# A minibinder against a Citrobacter sugar tyrosine-protein kinase

Our starting design was an 85-residue minibinder that lay with its first strand along a strand of the target, extending the sheet. That target came from a sugar tyrosine-protein kinase of Citrobacter amalonaticus, possibly a single domain. Every structure and outcome here was computed rather than measured, so take them as plausible but untested.

Target sequence: MVYRLYAEVRNEAQEKVAYFQSLYNKNDFSNMYANGTNDFQKITSKEDFFMLMRKKKEILGDFIKSDLISSNVINANVVVLTYRSTYTHYSLVEEFTLMRKDDSDKLRLGTYFIDDGGKRGKVIKL

Starting binder: MIIDSIKIFRAPPGFSLEELEEVLSRLPGVEFEAEEYEKDGERRVRIDAVAEIDDDDDFEAVYTVPMITSAGEKLRIDLFRRRPR

Backbone model:
Amino acid sequence: MVYRLYAEVRNEAQEKVAYFQSLYNKNDFSNMYANGTNDFQKITSKEDFFMLMRKKKEILGDFIKSDLISSNVINANVVVLTYRSTYTHYSLVEEFTLMRKDDSDKLRLGTYFIDDGGKRGKVIKL
Amino acid sequence: MIIDSIKIFRAPPGFSLEELEEVLSRLPGVEFEAEEYEKDGERRVRIDAVAEIDDDDDFEAVYTVPMITSAGEKLRIDLFRRRPR
């Protein structure tokens, strides 16, 4: 089965997301930012990232649980994970892109996206 | 590039795995496996799919798989989807 070729990096990416969610609940936004790729950090300043995470916490609350909706592994080094995530106040679709240079490198956050329900999805209160 | 995709969704009323597999079999250059299973009292569908894509820039969906179940439920499955930055 072809998916076995990438099972390890896919699992590693899912573990990284779980780690990010634990950091989010602890308000450890500094360690979340530190695990971004160089390109992520060039596009998003640390201050803007902290402001975004504080705003997210204010609106959504704490992370509770998630269900995987899709997972795309691209050339073994890029993993795009989409979840239906439940937070204290809302449920929504989240997308994490984890990237590494090669299999000796660690996965880092390349992009992050929330589907807000207006144009590309919805926020669902559960 | 080679893209290895897993898509998971709740099976809608009237869903047929055989119909899904027939639709997926029409996609050129796509190797796939599909299965139904139960988790937390829900019937779920998992699609594993692999394709080699000529253009690796800015793809949002390579294949959109529309189908309508026997109960009239519409189902749209976007394989190999990547959100743009």
């Amino acid at each position: 089965m072809v998916y076995r070729l990438y099972a390890e990096v896919r699992n590693e990416a899912q573990e990284k997301v779980a780690y990010f969610q634990s950091l989010y609940n602890k308000n450890d936004f500094s360690n979340m930012y530190a695990n971004g790729t160089n390109d992520f950090q060039k596009i998003t300043s640390k201050e803007d990232f902290f402001m975004l995470m504080r705003k997210k916490k204010e609106i959504l609350g704490d992370f509770i649980k998630s269900d995987l909706i899709s997972s795309n592994v691209i050339n073994a080094n890029v993993v795009v994970l989409t979840y239906r995530s439940t937070y204290t106040h809302y449920s929504l679709v989240e997308e994490f892109t984890l990237m590494r240079k090669d299999d000796s490198d660690k996965l880092r956050l390349g992009t992050y996206f929330i589907d807000d329900g207006g144009k590309r999805g919805k926020v669902i209160k559960l | 590039m080679i893209i290895d995709s897993i898509k998971i969704f709740r099976a809608p009323p009237g869903f047929s795995l055989e119909e899904l597999e027939e639709v997926l079999s029409r996609l050129p250059g796509v190797e796939f496996e599909a299965e139904e299973y139960e988790k937390d009292g829900e019937r779920r569908v998992r699609i594993d799919a692999v394709a080699e894509i000529d253009d690796d820039d800015d793809f949002e969906a390579v294949y959109t798989v529309p189908m309508i179940t026997s109960a009239g439920e519409k189902l749209r499955i976007d394989l190999f989807r990547r959100r743009p930055r």

Binder residues 2, 4, 6 and 8 formed backbone hydrogen bonds with the target's Asn75, Val73, Ser71 and Ile69, respectively. The binder's Met1, Ile3 and Phe59 rested against the target's Ile74, while its Asp4 and Ile6 met Arg10 on the target's helix. A script proposed edits, each time to the best design so far, which I'll call the baseline.

## The edge strand and its flanks

We began with threonine in place of both Ile6 and Ile8 and leucine in place of Arg83, and predicted affinity held steady. Both threonines kept the strand pairing. Position 6 lost its packing against the target's Arg10, but Thr8 added hydrogen bonding to the backbone of the target's Leu68 and Ile69. Leu83 traded salt bridges to the target's Glu95 and Asp115 for contact with its Thr97. Gains and losses may have cancelled, and the baseline stayed.

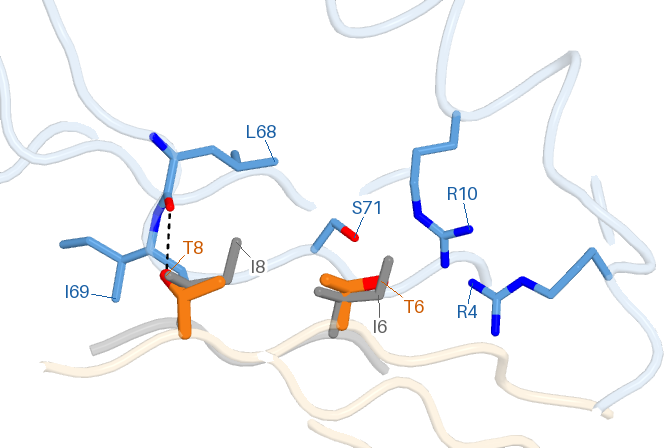
Threonine in place of Ile6 and Ile8, with old side chains gray, new ones orange, and target residues including Arg10, Leu68 and Ile69 blue. In every panel, a dashed line is a polar contact in that particular model; the discussion ignores those that don't recur across predictions.

Introduce phenylalanine in place of Asp4 and histidine in place of Arg44, and what we got was a steep decline in predicted binding. The model could no longer place the binder reliably. The original residues had formed salt bridges with the target's Arg10 and Asp67, respectively. Phenylalanine has no charge and histidine usually has none, so lost charge pairing was a plausible cause.

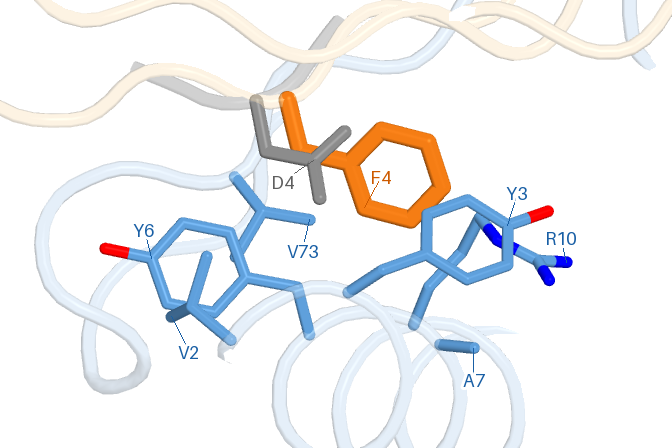
Phenylalanine in place of Asp4, near the target's Tyr6, Arg10 and Val73.

As far as predicted binding went, aspartate in place of Glu33 with leucine in place of both Phe59 and Arg83 was neutral. Position 33 shifted from the target's Met1 to its Val2, and Leu59 let go of the target's Ile74. Leu83 exchanged its salt bridges for hydrophobic contact with the target's Val78 and Met99. Arg83 again looked dispensable, but we kept the baseline.

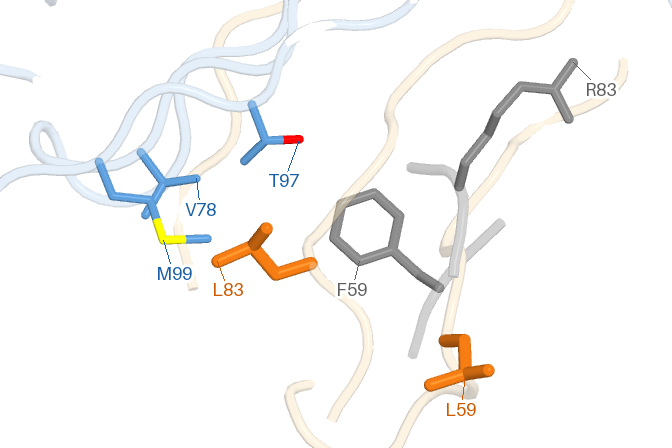
Leucine in place of Arg83 and Phe59, with the old binder laid onto the new pose and the target's Val78, Thr97 and Met99 drawn.

It was through glutamate in place of both Asp4 and Asp57, and valine in place of Ile77, that the binder changed next, and its predicted affinity rose. Glu4 kept the salt bridge to the target's Arg10, and also reached its Tyr6 and hydrogen-bonded to its Leu5 backbone. The binder's Ile2 met that tyrosine too, although its Arg44 lost a salt bridge. Positions 57 and 77 made no lasting contact, so glutamate's extra reach at position 4 was the likeliest explanation, though untested alone. All three edits entered the baseline.

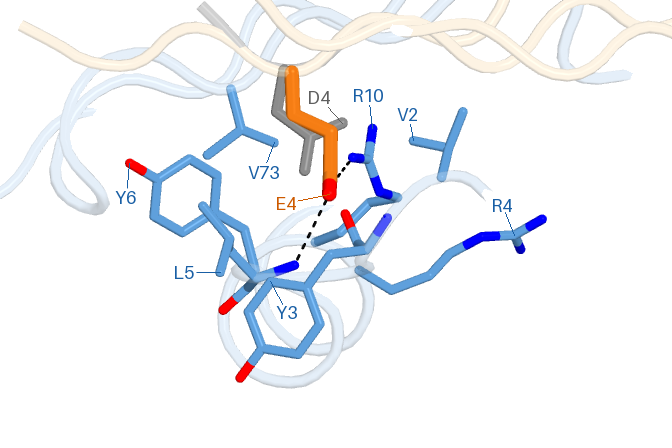
Glutamate in place of Asp4, beside the target's Leu5, Tyr6 and Arg10.

With aspartate in place of Glu4, glutamine in place of Glu33 and glycine in place of Val50, we got a sharp drop in predicted binding. No dependable complex emerged. Aspartate had been tolerated at the start, which cast suspicion on the other edits. Both Glu33 and Val50 had touched the target's Val2, and glycine would remove a hydrophobic side chain while probably loosening the binder's third strand.

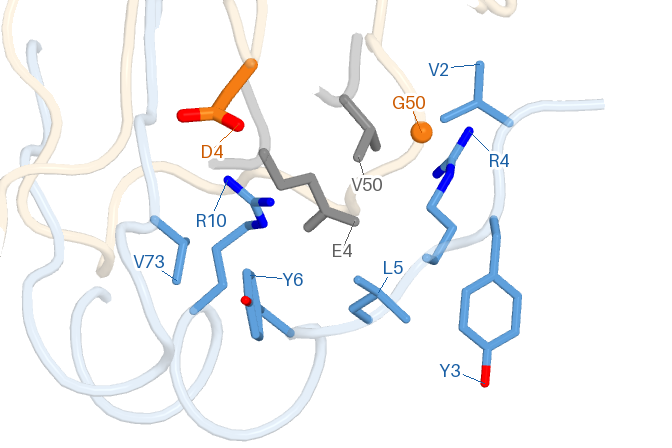
Aspartate in place of Glu4 and glycine in place of Val50, laid onto the earlier pose near the target's Val2, Tyr6 and Arg10.

## The second strand and outlying positions

For predicted binding, tyrosine in place of Phe32 with isoleucine in place of Glu36 was detrimental. Position 32 only grazed the target's Val2 either way, and position 36 stayed clear of the interface. Elsewhere, the binder's Ile2 lost a hydrogen bond to the target's Tyr6, and its Asp40 approached the like-charged target Asp67. The edited residues' own contacts did not explain the decline.

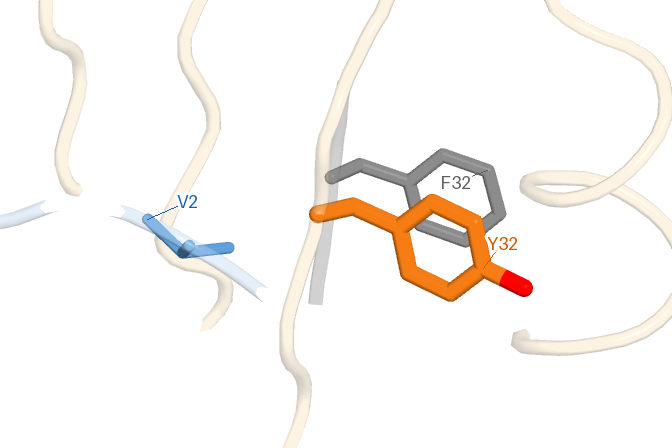
Tyrosine in place of Phe32, near the target's Val2.

The next design had isoleucine in place of Glu36, phenylalanine in place of Tyr37, proline in place of Val62 and glutamate in place of Asp78, and its predicted affinity rose. None of these held a contact with the target. However, the binder's Lys39 and Arg44 now formed salt bridges with the target's Asp67, despite Asp40 sitting nearby, which suggested an indirect adjustment of the fold or pose. All four edits were carried forward, including Ile36, so that residue alone was unlikely to explain the previous decline.

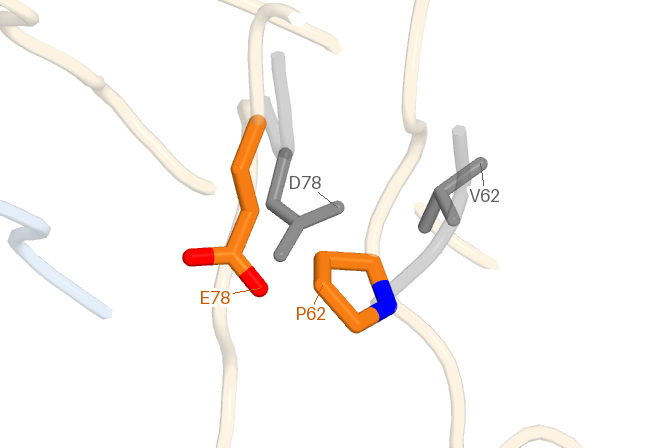
Glutamate in place of Asp78 and proline in place of Val62, with no target residue close enough to draw.

Introduce glutamate in place of Val23 and glycine in place of Phe59, and what we got was an improvement in predicted binding. Position 23 lay in a helix away from the interface, and loop residue Phe59 had by now lost steady contact with the target. Glutamate suits helices and glycine suits turns, so the fold may have benefited, but the contacts offered no explanation. This became the baseline.

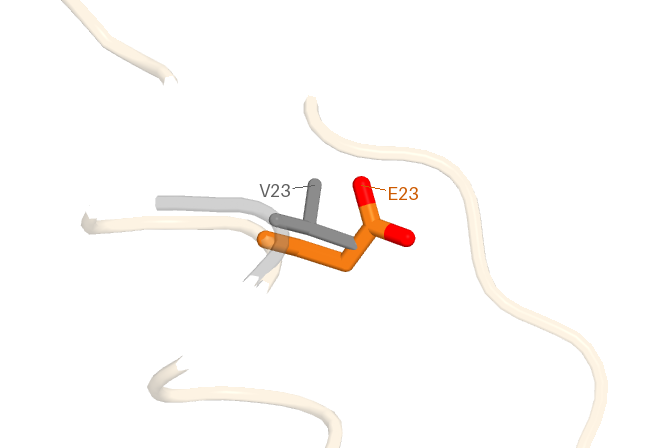
Glutamate in place of Val23, with no target residue within drawing range.

## The paired strand and the C-terminal tail

As for predicted binding, valine in place of Ile8, aspartate in place of Glu31 and lysine in place of Arg81 were together detrimental. Lys81 preserved the bonds to the target's Asn72 and Glu95, and position 31 still just brushed its Val2. The visible loss was at position 8: in this baseline isoleucine leaned on the target's Leu68, and valine, a carbon shorter, apparently could not reach it.

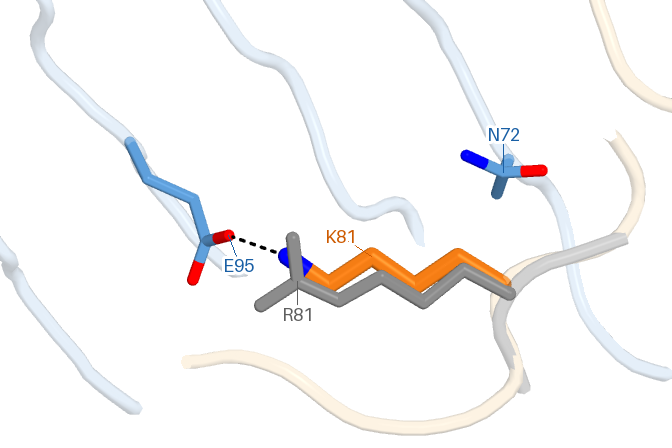
Lysine in place of Arg81, beside the target's Asn72 and Glu95.

The binder then received arginine in place of Glu4, methionine in place of Ile8, glycine in place of Glu33 and lysine in place of Arg44, and its predicted affinity plunged. The model found no convincing arrangement. Arginine would set a positive charge against the target's Arg10, where a salt bridge had been, and glycine would give up packing on its Val2. With four edits, the blame could not be assigned.

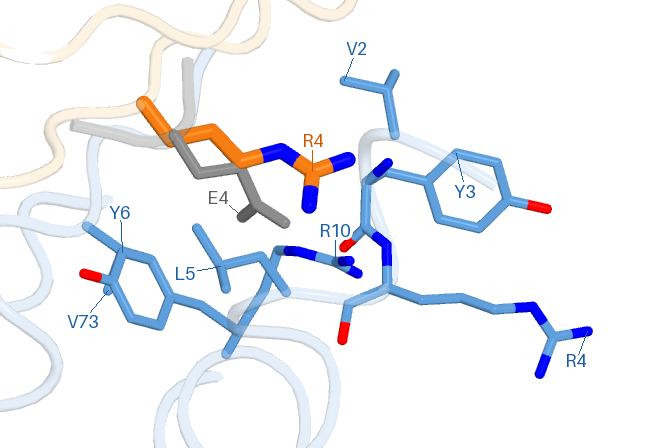
Arginine in place of Glu4, laid onto the earlier pose near the target's Tyr6 and Arg10.

With leucine in place of Met1, phenylalanine in place of Ile3 and serine in place of Pro84, what came out was a large decline in predicted binding. Leu1 moved from the target's Ile74 to its Asn75, while Phe3 stayed on Ile74. Ser84 left the target's Thr97 and only skimmed its Phe113. The binder's Ile2 and Arg85 also lost backbone hydrogen bonds, so both ends of the chain seemed to loosen.

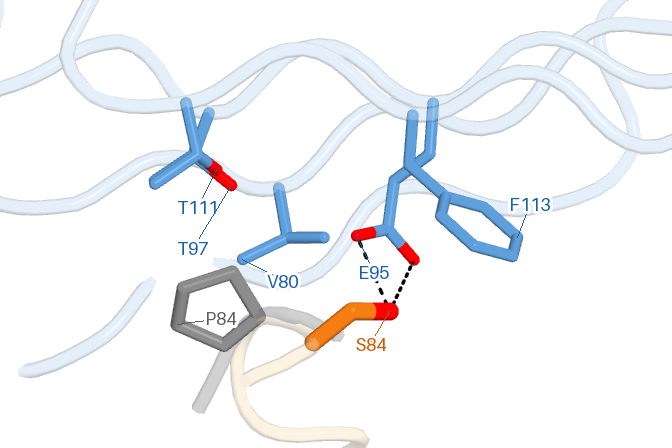
Serine in place of Pro84, near the target's Glu95, Thr97 and Phe113.

Leucine in place of Ile2, phenylalanine in place of Ile6, valine in place of Glu33 and glutamine in place of Arg85 were, for predicted binding, strongly detrimental. Leu2 moved from the target's Tyr6 to its Leu5, Val33 moved from its Met1 and Val2 to Tyr3, and Gln85 kept arginine's contacts. Phe6 touched more of the target, including Leu68, but the binder's Ile8 lost that same leucine and its Arg44 lost its salt bridge. The bulky ring may have displaced its neighbors.

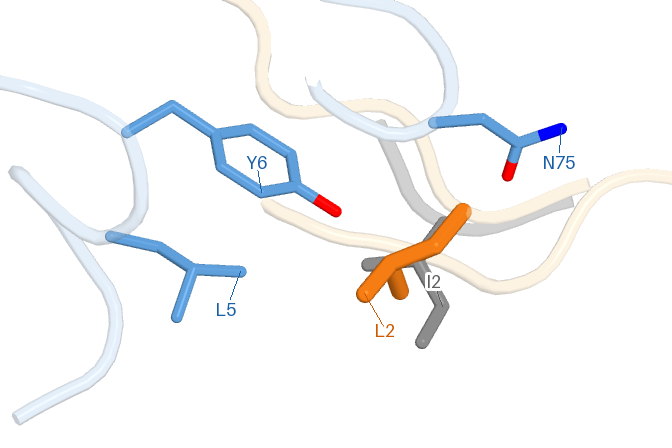
Leucine in place of Ile2, among the target's Leu5, Tyr6 and Asn75.

It was through proline in place of Glu4 and tyrosine in place of Ser5 that we next modified the binder, and its predicted affinity fell steeply. No trustworthy pose remained. Proline lacks both the charge to meet the target's Arg10 and the backbone NH used in strand pairing, so it probably disrupted the bonding to the target's Val73. Tyrosine also replaced a small hydrogen-bond partner of the target's Asn72.

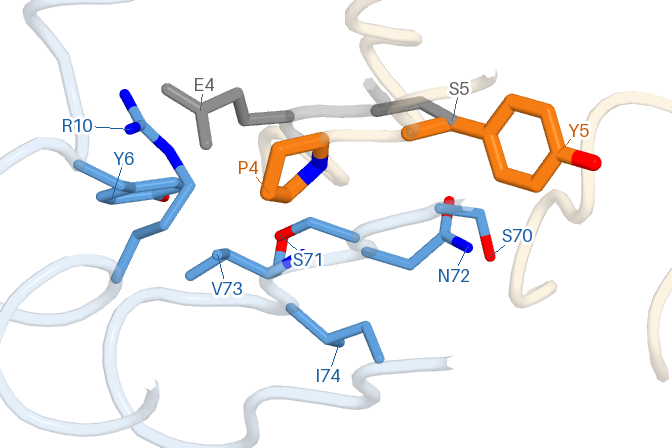
Proline in place of Glu4 and tyrosine in place of Ser5, laid onto the earlier pose beside the target's Arg10, Asn72 and Val73.

Introduce leucine in place of Ile2, tyrosine in place of Glu31, glutamine in place of Arg82 and glutamate in place of Arg85, and we saw no real shift in predicted binding. Leu2 again turned to the target's Leu5 while holding its Asn75, making it an unlikely culprit earlier. Positions 31 and 82 had been marginal. Glu85 dropped the contacts with the target's Glu95, Phe113 and Lys125, so these appeared expendable. The baseline stood.

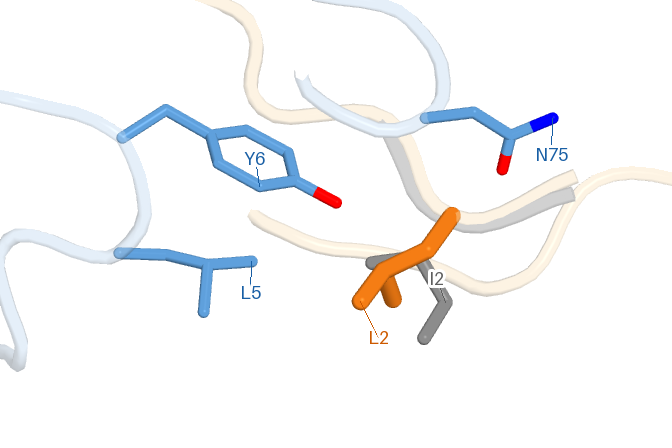
Leucine in place of Ile2, with the target's Leu5, Tyr6 and Asn75.

## Along the target's helix

Where predicted binding was concerned, valine in place of Glu4, threonine in place of Ile8 and arginine in place of Pro84 were detrimental. Val4 kept the strand pairing and the target's Tyr6 but could not form the salt bridge to its Arg10. Thr8 lost the target's Leu68, a contact the starting design had lacked when threonine was tolerated. Arg84 engaged the target's Glu95 and Phe113, apparently without making up the difference.

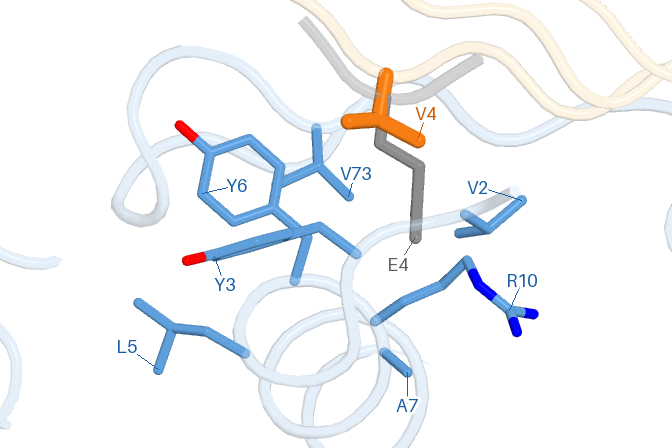
Valine in place of Glu4, near the target's Tyr6, Arg10 and Val73.

Another design carried aspartate in place of Glu4, serine in place of Ile8, glutamine in place of Asp48 and lysine in place of Arg82, and its predicted affinity fell a long way. Asp4 retained the target's Arg10 and Tyr6, and positions 48 and 82 made only glancing contact. Ser8 lost the target's Leu68 and is a weaker strand former than isoleucine. That made it a suspect, though the contacts hardly accounted for so large a drop.

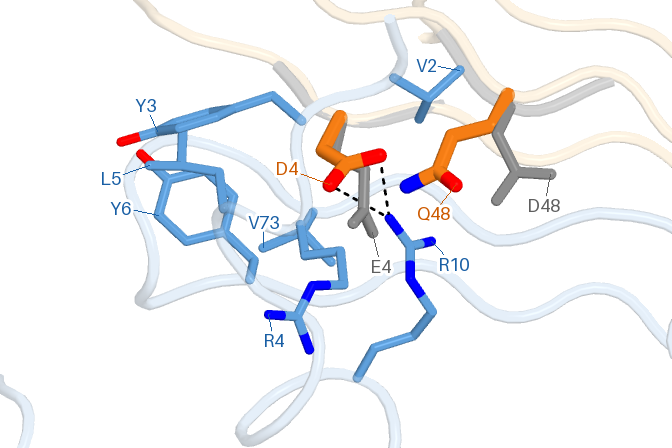
Aspartate in place of Glu4 and glutamine in place of Asp48, near the target's Tyr3, Tyr6 and Arg10.

With lysine in place of Ile6 and tryptophan in place of Arg82, we got a severe decline in predicted binding. Lys6 still lay against the target's Arg10, but now brought a like charge to it. Trp82 settled on the target's Ile74, while the binder's Ile8 lost the target's Leu68 and its Phe80 lost a hydrogen bond to the target's Asn72. Repulsion, crowding or both could have been responsible.

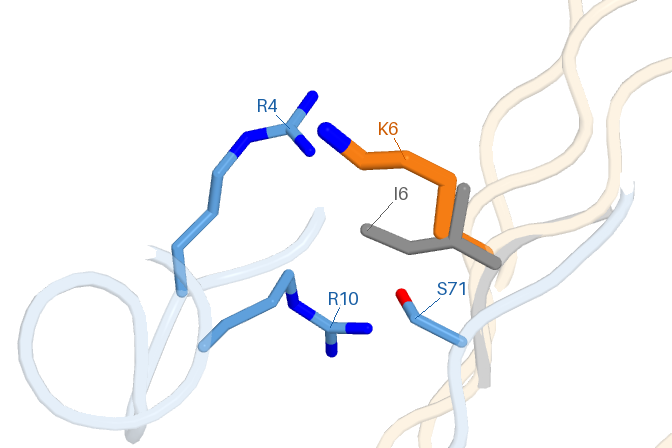
Lysine in place of Ile6, beside the target's Arg4, Arg10 and Ser71.

As far as predicted binding went, leucine in place of Glu31, tryptophan in place of Asp48 and threonine in place of Pro84 were highly detrimental. Trp48 spread across the target's Val2, Tyr3 and Arg4, while Leu31 made no lasting contact. Thr84 lost the target's Thr97, and the neighboring tail lost hydrogen bonds to the target's Asn72 and Glu95. Proline's rigidity may have been holding that tail in position.

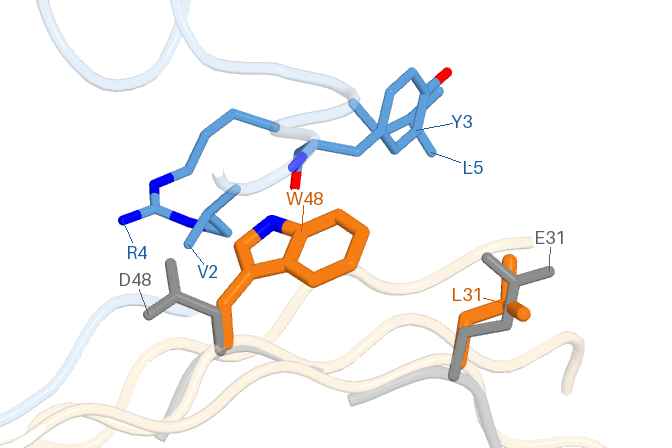
Tryptophan in place of Asp48 and leucine in place of Glu31, near the target's Val2, Tyr3 and Arg4.

## What this target wants

The best design overall was therefore the baseline completed by Glu23 and Gly59, which also carried Glu4, Ile36, Phe37, Glu57, Pro62, Val77 and Glu78. Its modelled interface was confident, and its predicted binding was far better than at the start.

Final binder: MIIESIKIFRAPPGFSLEELEEELSRLPGVEFEAEIFEKDGERRVRIDAVAEIDDDEDGEAPYTVPMITSAGEKLRVELFRRRPR

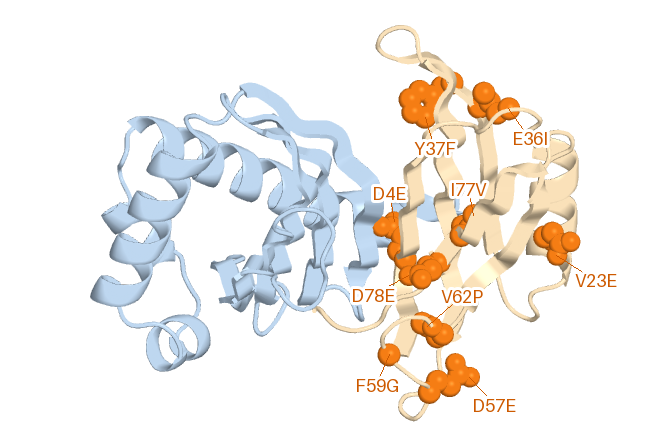
The final complex, with the target pale blue, the binder pale orange, and side chains that differ from the start as orange spheres.

Because edits always came in groups, the lessons for individual positions were inferences. The predictions favored an unbroken binder strand paired with the target from Ile69 to Asn75. On that strand they favored an acid at position 4, preferably glutamate, for the target's Arg10 and Tyr6. They also favored isoleucine at position 6 against the target's Arg10, and at position 8 against its Leu68. Position 2 accepted isoleucine or leucine.

Around the strand, the favored designs kept Met1 and Ile3 by the target's Ile74, Val50 against its Val2, and the positive Lys39 and Arg44 near its Asp67. In the tail they kept Pro84 against the target's Thr97, whereas Arg83 and Arg85 appeared replaceable.

The predictions argued against proline in the paired strand, positive or aromatic side chains at positions 4 and 6, and shorter side chains at position 8 once it reached the target's Leu68. They also discouraged glycine in the neighboring strands, and large rings that added contact locally while bonds were lost elsewhere.